Design review of a minibinder against an unannotated Acidimicrobiia protein

The starting design was a helical minibinder of 65 residues that had no reliable placement on its target, an unannotated protein from Acidimicrobiia, or possibly one domain of it. All structures and binding outcomes here were computed, and none was measured.

Target sequence: MKKTIINRDIGTNWAFFEGSEVKELIHSGAVVVETNDVKFVYLSGRTATDGDTDVLVGLGDIKAQTKQVLINLLAALELAGGTIDDIVRMRVYVTPPFSKELFAKIHEVRAEFFNKAHYPASTLVVVYQLAREGAMIEIDADAVIAQK

Starting binder: SALDRFFGNPENVQRLIDELRDAARAAIDSLGSDEDRQAVRRLARRISNDLYRRYQQSQARLAAQ

Predicted starting complex, target first:
Amino acid sequence: MKKTIINRDIGTNWAFFEGSEVKELIHSGAVVVETNDVKFVYLSGRTATDGDTDVLVGLGDIKAQTKQVLINLLAALELAGGTIDDIVRMRVYVTPPFSKELFAKIHEVRAEFFNKAHYPASTLVVVYQLAREGAMIEIDADAVIAQK
Amino acid sequence: SALDRFFGNPENVQRLIDELRDAARAAIDSLGSDEDRQAVRRLARRISNDLYRRYQQSQARLAAQ
């Protein structure tokens, strides 16, 4: 059994925050545990950062943020050799205010990405705050990829 | 204040964030080393975080008026 690390989105390894003494990434972008037959991929949570600049996009726009989050998760998953259909579980974290309309907007975006035959298991919860300034939504995911 | 009306308006702040993103991308595309590209990303993140904080603060002050 082999364990590998995929660093954050588009291959950049940085976690510097203003005022912090932390100079290196303190968590993995993804962890891959592989056997002869399958890869298990554990994706760290993503917010709606632009992959090239790390600027958060979609101020106040839950659909734009949800779309960017899914793009970011897929970019990391592709580095592991996976596709959207390999996602088996998602955990969705949103900030207040939450409403049935917000829920619907998030699911409209998810429907653009996922195959109806392969929707992942999902949990959605409302949290007090997310760590990234301006983030309305964060998603982490688990994937299972068949080996060649 | 005029600053609060400016920074409390999401359209104004989003325009600044978009300009920041475009400028950061152009700089990153022109740089040859990973270290320099990472420095630009750190700067862009810091500036965007400051803009979001100012937006939230201005929104709160305007709501208190």
């Amino acid at each position: 059994m082999k364990k590998t690390i995929i660093n954050r989105d588009i291959g950049t390894n940085w976690a510097f925050f203003e005022g912090s003494e932390v100079k290196e990434l303190i968590h993995s972008g993804a962890v891959v545990v592989e056997t002869n037959d399958v890869k298990f991929v554990y994706l760290s949570g993503r917010t709606a950062t632009d992959g090239d600049t790390d600027v958060l996009v979609g101020l106040g726009d839950i659909k734009a943020q949800t779309k960017q989050v899914l793009i970011n998760l897929l970019a990391a998953l592709e580095l592991a050799g996976g596709t959207i259909d390999d996602i088996v579980r998602m955990r969705v974290y949103v900030t207040p205010p939450f409403s049935k309309e917000l829920f619907a907007k998030i699911h409209e975006v998810r429907a653009e990405f996922f195959n109806k035959a392969h929707y992942p298991a999902s949990t959605l919860v409302v949290v007090y705050q997310l760590a990234r300034e301006g983030a309305m939504i964060e998603i982490d995911a688990d994937a299972v990829i068949a080996q060649k | 204040s005029a600053l609060d009306r400016f920074f409390g308006n999401p359209e104004n702040v989003q325009r600044l964030i978009d300009e920041l993103r475009d400028a950061a991308r152009a700089a990153i595309d022109s740089l040859g080393s990973d270290e320099d590209r990472q420095a630009v990303r750190r700067l862009a993140r810091r500036i965007s975080n400051d803009l979001y904080r100012r937006y939230q603060q201005s929104q709160a002050r305007l709501a208190a008026q």

Each step was built on, and compared with, the best design so far, called the incumbent.

Step 1 made the swaps Q14Y, A24N and R25K in the binder's second helix, where no contacts could be assigned to the old residues. With these in place, the target was predicted to be engaged worse than by the incumbent. The placement stayed uncertain and offered no explanation.

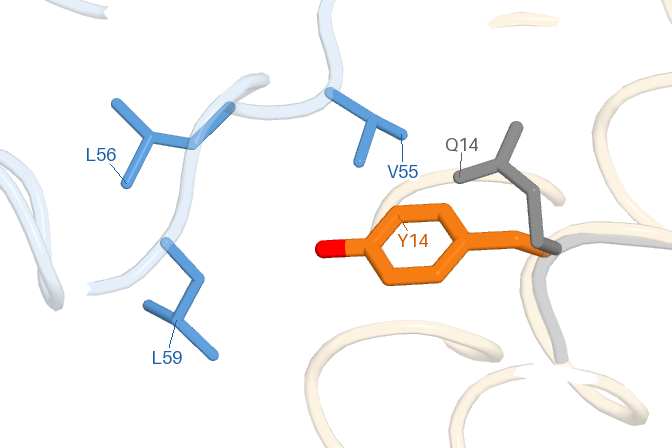
Q14Y near target Val55, Leu56 and Leu59, with the old binder laid onto the new pose, the old side chain gray, the new one orange and target residues blue. Only one of the repeated predictions is pictured each time, with dashes for its possible hydrogen bonds; the text goes by what most predictions agree on, which may be fewer bonds.

Step 2 combined Q14K and R25N in the second helix with R46K in the third, all at positions without known partners. The set weakened the predicted interaction, again with no trustworthy contacts to show why.

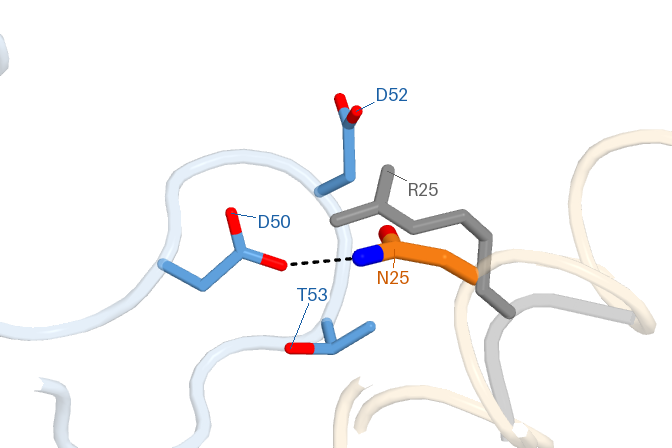
R25N near target Asp50, Asp52 and Thr53.

Step 3, R46E, reversed the charge of binder Arg46, whose neighbors on the target were unknown. The call on predicted binding was neutral. The binder remained unsettled, and the swap was dropped.

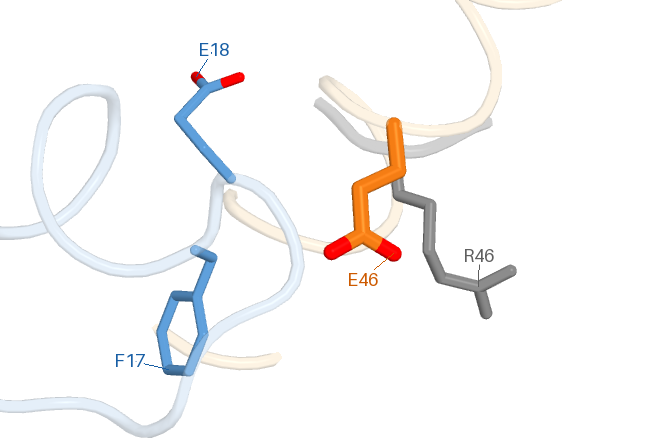
R46E near target Phe17 and Glu18.

Step 4 used Q14I and R42I to replace polar residues of undetermined role in the second and third helices. The change was computed to be roughly affinity-neutral and was not kept. The added hydrophobic surface brought no definite placement.

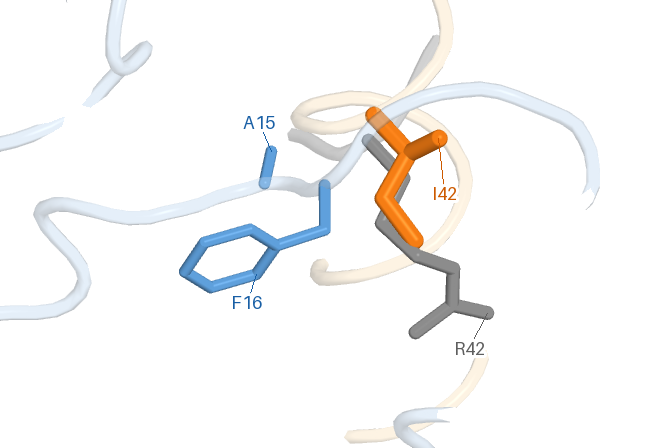
R42I near target Ala15 and Phe16.

Step 5, R21S and R41G, removed an arginine from each of those helices, neither with an established contact. Modelled engagement was worse than the incumbent's. Lost positive charge or glycine's tendency to loosen helices may have mattered, but the structure was too uncertain to tell.

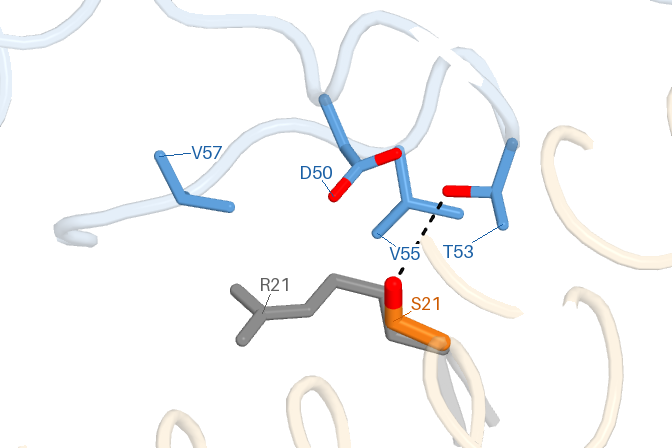
R21S near target Asp50, Thr53, Val55 and Val57.

Step 6 put P10S and L20M in the second helix and N49H in the third, still without defined partners. The swaps left the predicted interaction about where it was. Docking remained unresolved, and the incumbent stayed.

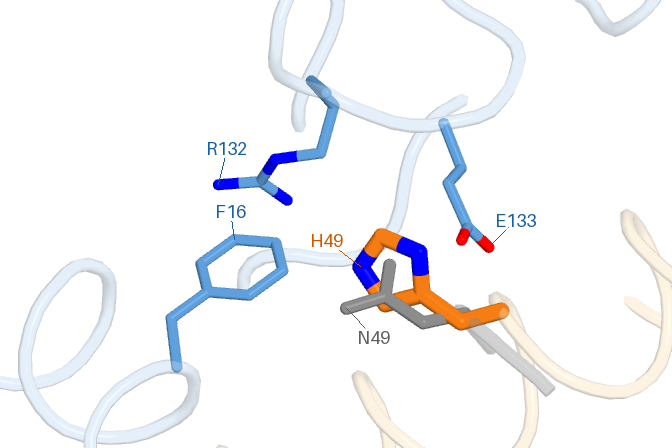
N49H near target Phe16, Arg132 and Glu133.

Step 7, R41S, R42Q and R53Y, replaced third-helix arginines whose contacts were likewise unknown. The computed verdict on binding was unfavorable. Positive charge was again lost, though no dependable structure tied that to the result.

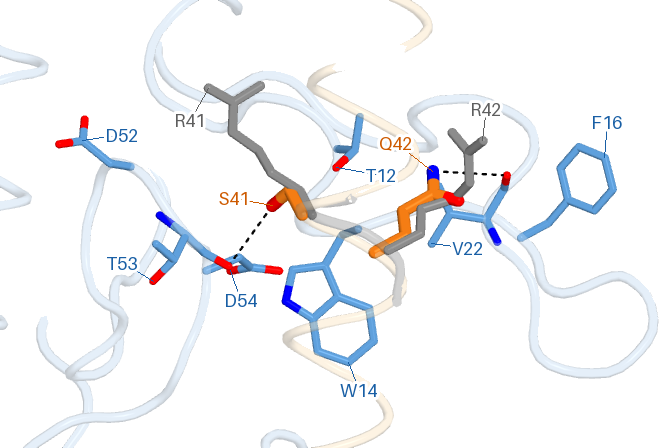
R41S and R42Q near target Thr12, Trp14, Phe16, Asp52, Thr53 and Asp54.

Step 8, I17L, exchanged binder Ile17, a second-helix residue with no assignable contacts, for its isomer. The change was predicted to be strongly affinity-enhancing, and the variant became the incumbent. The binder now had a definite seat, with Leu17 against Val55, Leu56 and Leu59 of a target loop. Leucine branches farther from the backbone than isoleucine and favors helices more, so it probably fitted this hydrophobic patch better while steadying its own helix.

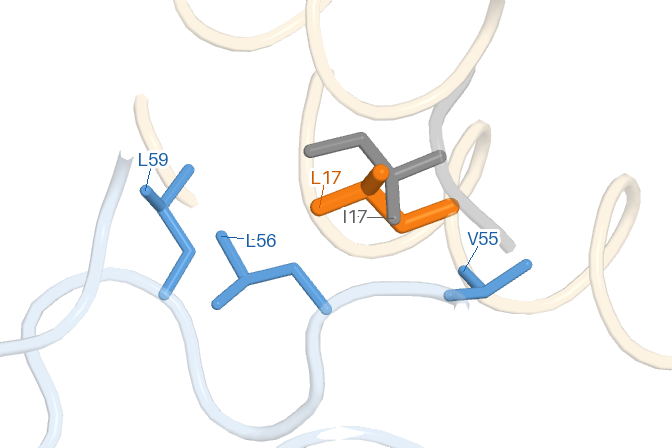
I17L near target Val55, Leu56 and Leu59.

Step 9 combined R21Q, R46K and S48R. Binder Arg21 had rested on target Asp50 and Val55, while Arg46 had no lasting contact. Binder Ser48, in the third helix, had lain against Val55 and hydrogen-bonded to the backbone of target Leu56. With these swaps, predicted engagement was far worse than the incumbent's. The binder lost its defined seat. Arginine was plausibly too large for the serine's place, though the loss of Arg21 could also have been responsible.

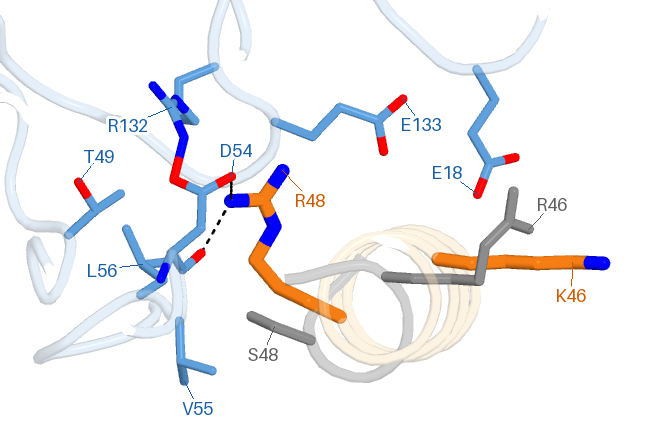
S48R and R46K near target residues including Asp54, Val55, Leu56, Arg132 and Glu133.

Step 10, G32S, altered a binder loop glycine that made no persistent contact. It left the modelled interaction essentially alone and was not carried forward. Serine found no partner either, which likely explained the indifference.

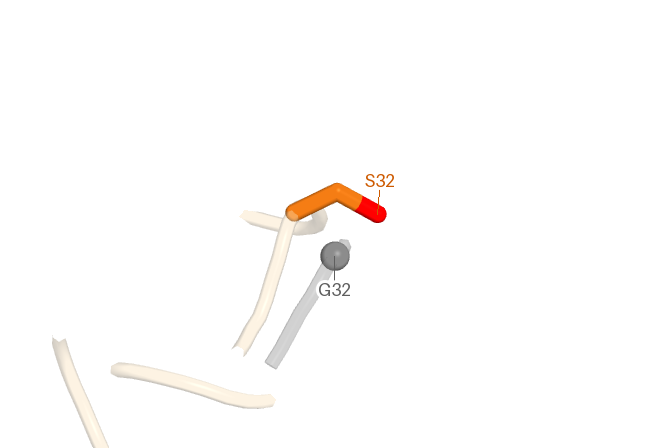
G32S, with no target residue close enough to draw.

Step 11 paired P10V with N49D. Binder Pro10 had only grazed target Leu59, and Asn49 had brushed target Glu18, Arg132 and Glu133. The call on predicted binding was favorable, and both swaps entered the incumbent. Val10 settled against Leu59, while Asp49 formed a salt bridge with Arg132 and leaned on Glu133. The wider hydrophobic contact, the new charge pair or both could have supplied the gain.

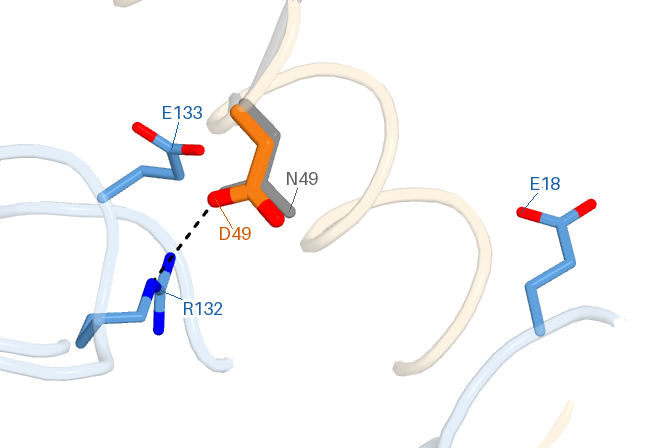
N49D near target Glu18, Arg132 and Glu133.

Step 12, Y55F, removed the hydroxyl from binder Tyr55, a third-helix residue lying against target Leu59. The change was computed to be about affinity-neutral and was not adopted. Phenylalanine kept the contact, suggesting that the ring was what counted. Binder Gln14 lost its hydrogen bond to the backbone of target Gly58 at no evident cost.

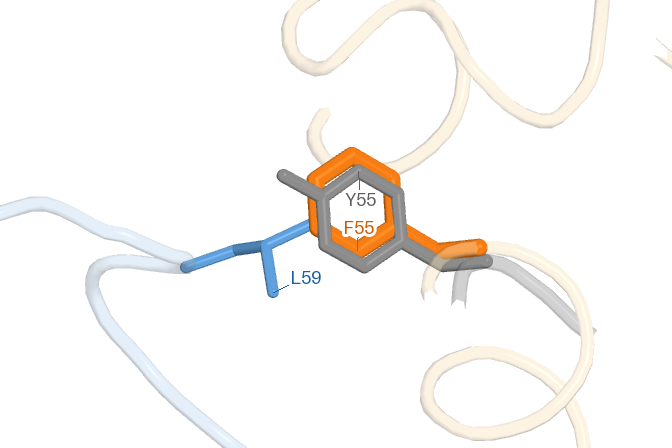
Y55F near target Leu59.

Step 13 joined R21F and R25S to Y55F. Binder Arg21 had touched target Asp50 and Val55, Arg25 had formed salt bridges with target Asp50 and Asp52, and Tyr55 had met Leu59. The target was predicted to be engaged far worse than by the incumbent. No reliable placement survived. Since Y55F alone had been tolerated, the likely cause was replacing one or both arginines facing the acidic loop.

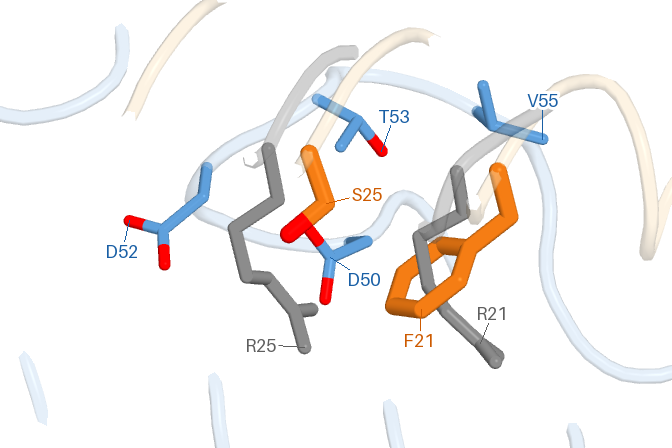
R21F and R25S near target Asp50, Asp52, Thr53 and Val55.

Step 14, A44Y, enlarged binder Ala44, a third-helix residue in light contact with target Thr53 and Val55. It greatly weakened the predicted interaction. Tyrosine still only skimmed those residues, and binder Leu17 lost its packing against Val55. The ring probably lacked room and shifted the binder on the loop.

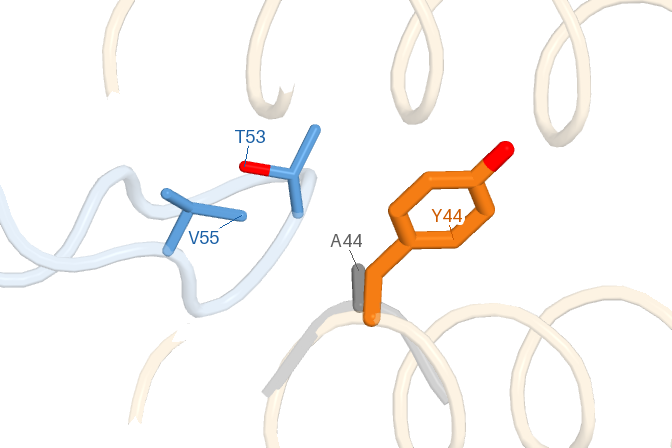
A44Y near target Thr53 and Val55.

Step 15 combined L17A and R53E. Binder Leu17 had covered target Val55, Leu56 and Leu59, and Arg53 had formed a salt bridge with target Glu133. The predicted effect on binding was unfavorable. Ala17 scarcely reached Val55 and Leu56, and Glu53 put a negative charge beside Glu133. Binder Tyr52 gained packing and a hydrogen bond to the backbone at Leu56, while Gln14 lost its bond to target Gly58. Thinner packing and charge repulsion were both plausible causes, and they could not be separated.

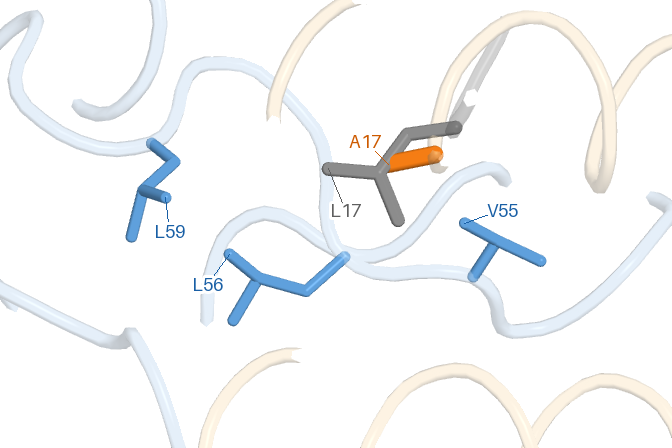
L17A near target Val55, Leu56 and Leu59.

Step 16 made A2E, D18E and Q56V in the first, second and third helices respectively, where none of the old residues held a stable contact. The set was predicted to be affinity-enhancing and was kept. The new residues made no lasting contacts either. Binder Asp49 stopped packing against target Glu133 but sat near its like charge, and Gln14 lost the bond to target Gly58. These contacts did not explain the gain.

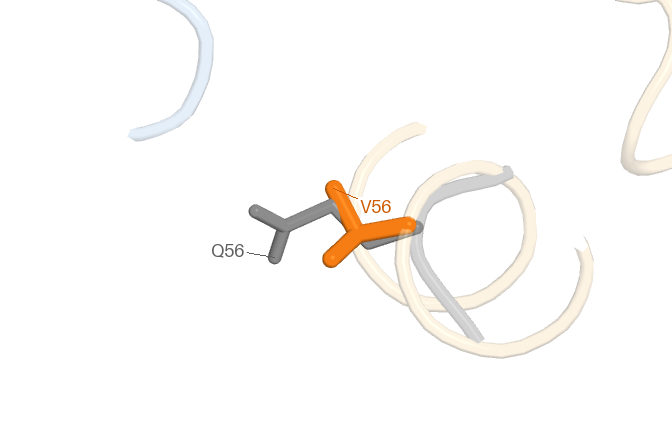
Q56V, with no target residue close enough to draw.

That variant was the best design overall, carrying A2E, P10V, I17L, D18E, N49D and Q56V. Its predicted binding was far better than the start's, and its interface was modelled with confidence.

Final binder: SELDRFFGNVENVQRLLEELRDAARAAIDSLGSDEDRQAVRRLARRISDDLYRRYVQSQARLAAQ

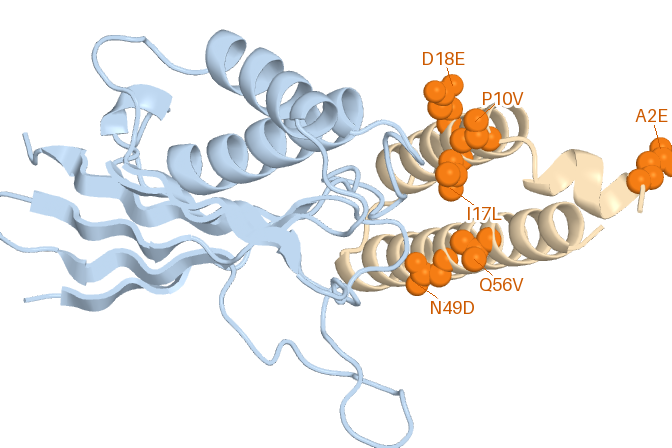
The final complex, with the target pale blue, the binder pale orange and side chains that differ from the start as orange spheres.

The predictions favored a binder whose second and third helices covered the target's Val55, Leu56 and Leu59 with hydrophobic side chains. Leucine at binder position 17 had the clearest support. Binder Leu20 also met Val55, while Val10, Val13, Tyr52 and an aromatic ring at position 55 gathered around Leu59. Binder Ser48 and Gln14 hydrogen-bonded to the target backbone at Leu56 and Leu59 respectively, and binder Ala24 and Ile28 lay against target Thr53.

Around that patch, the predictions favored complementary charges. Binder Arg21 and Arg25 faced target Asp50, binder Arg41 paired with target Asp9 and Asp54, Arg45 with Asp54, and Arg53 with Glu133, while binder Asp49 paired with target Arg132. None of these was tested alone. The clearest thing to avoid was bulk at binder position 44, along with isoleucine at 17. Combined swaps also argued, less directly, against shrinking Leu17, enlarging Ser48, and removing or reversing the positive charges that faced the target's acidic loops.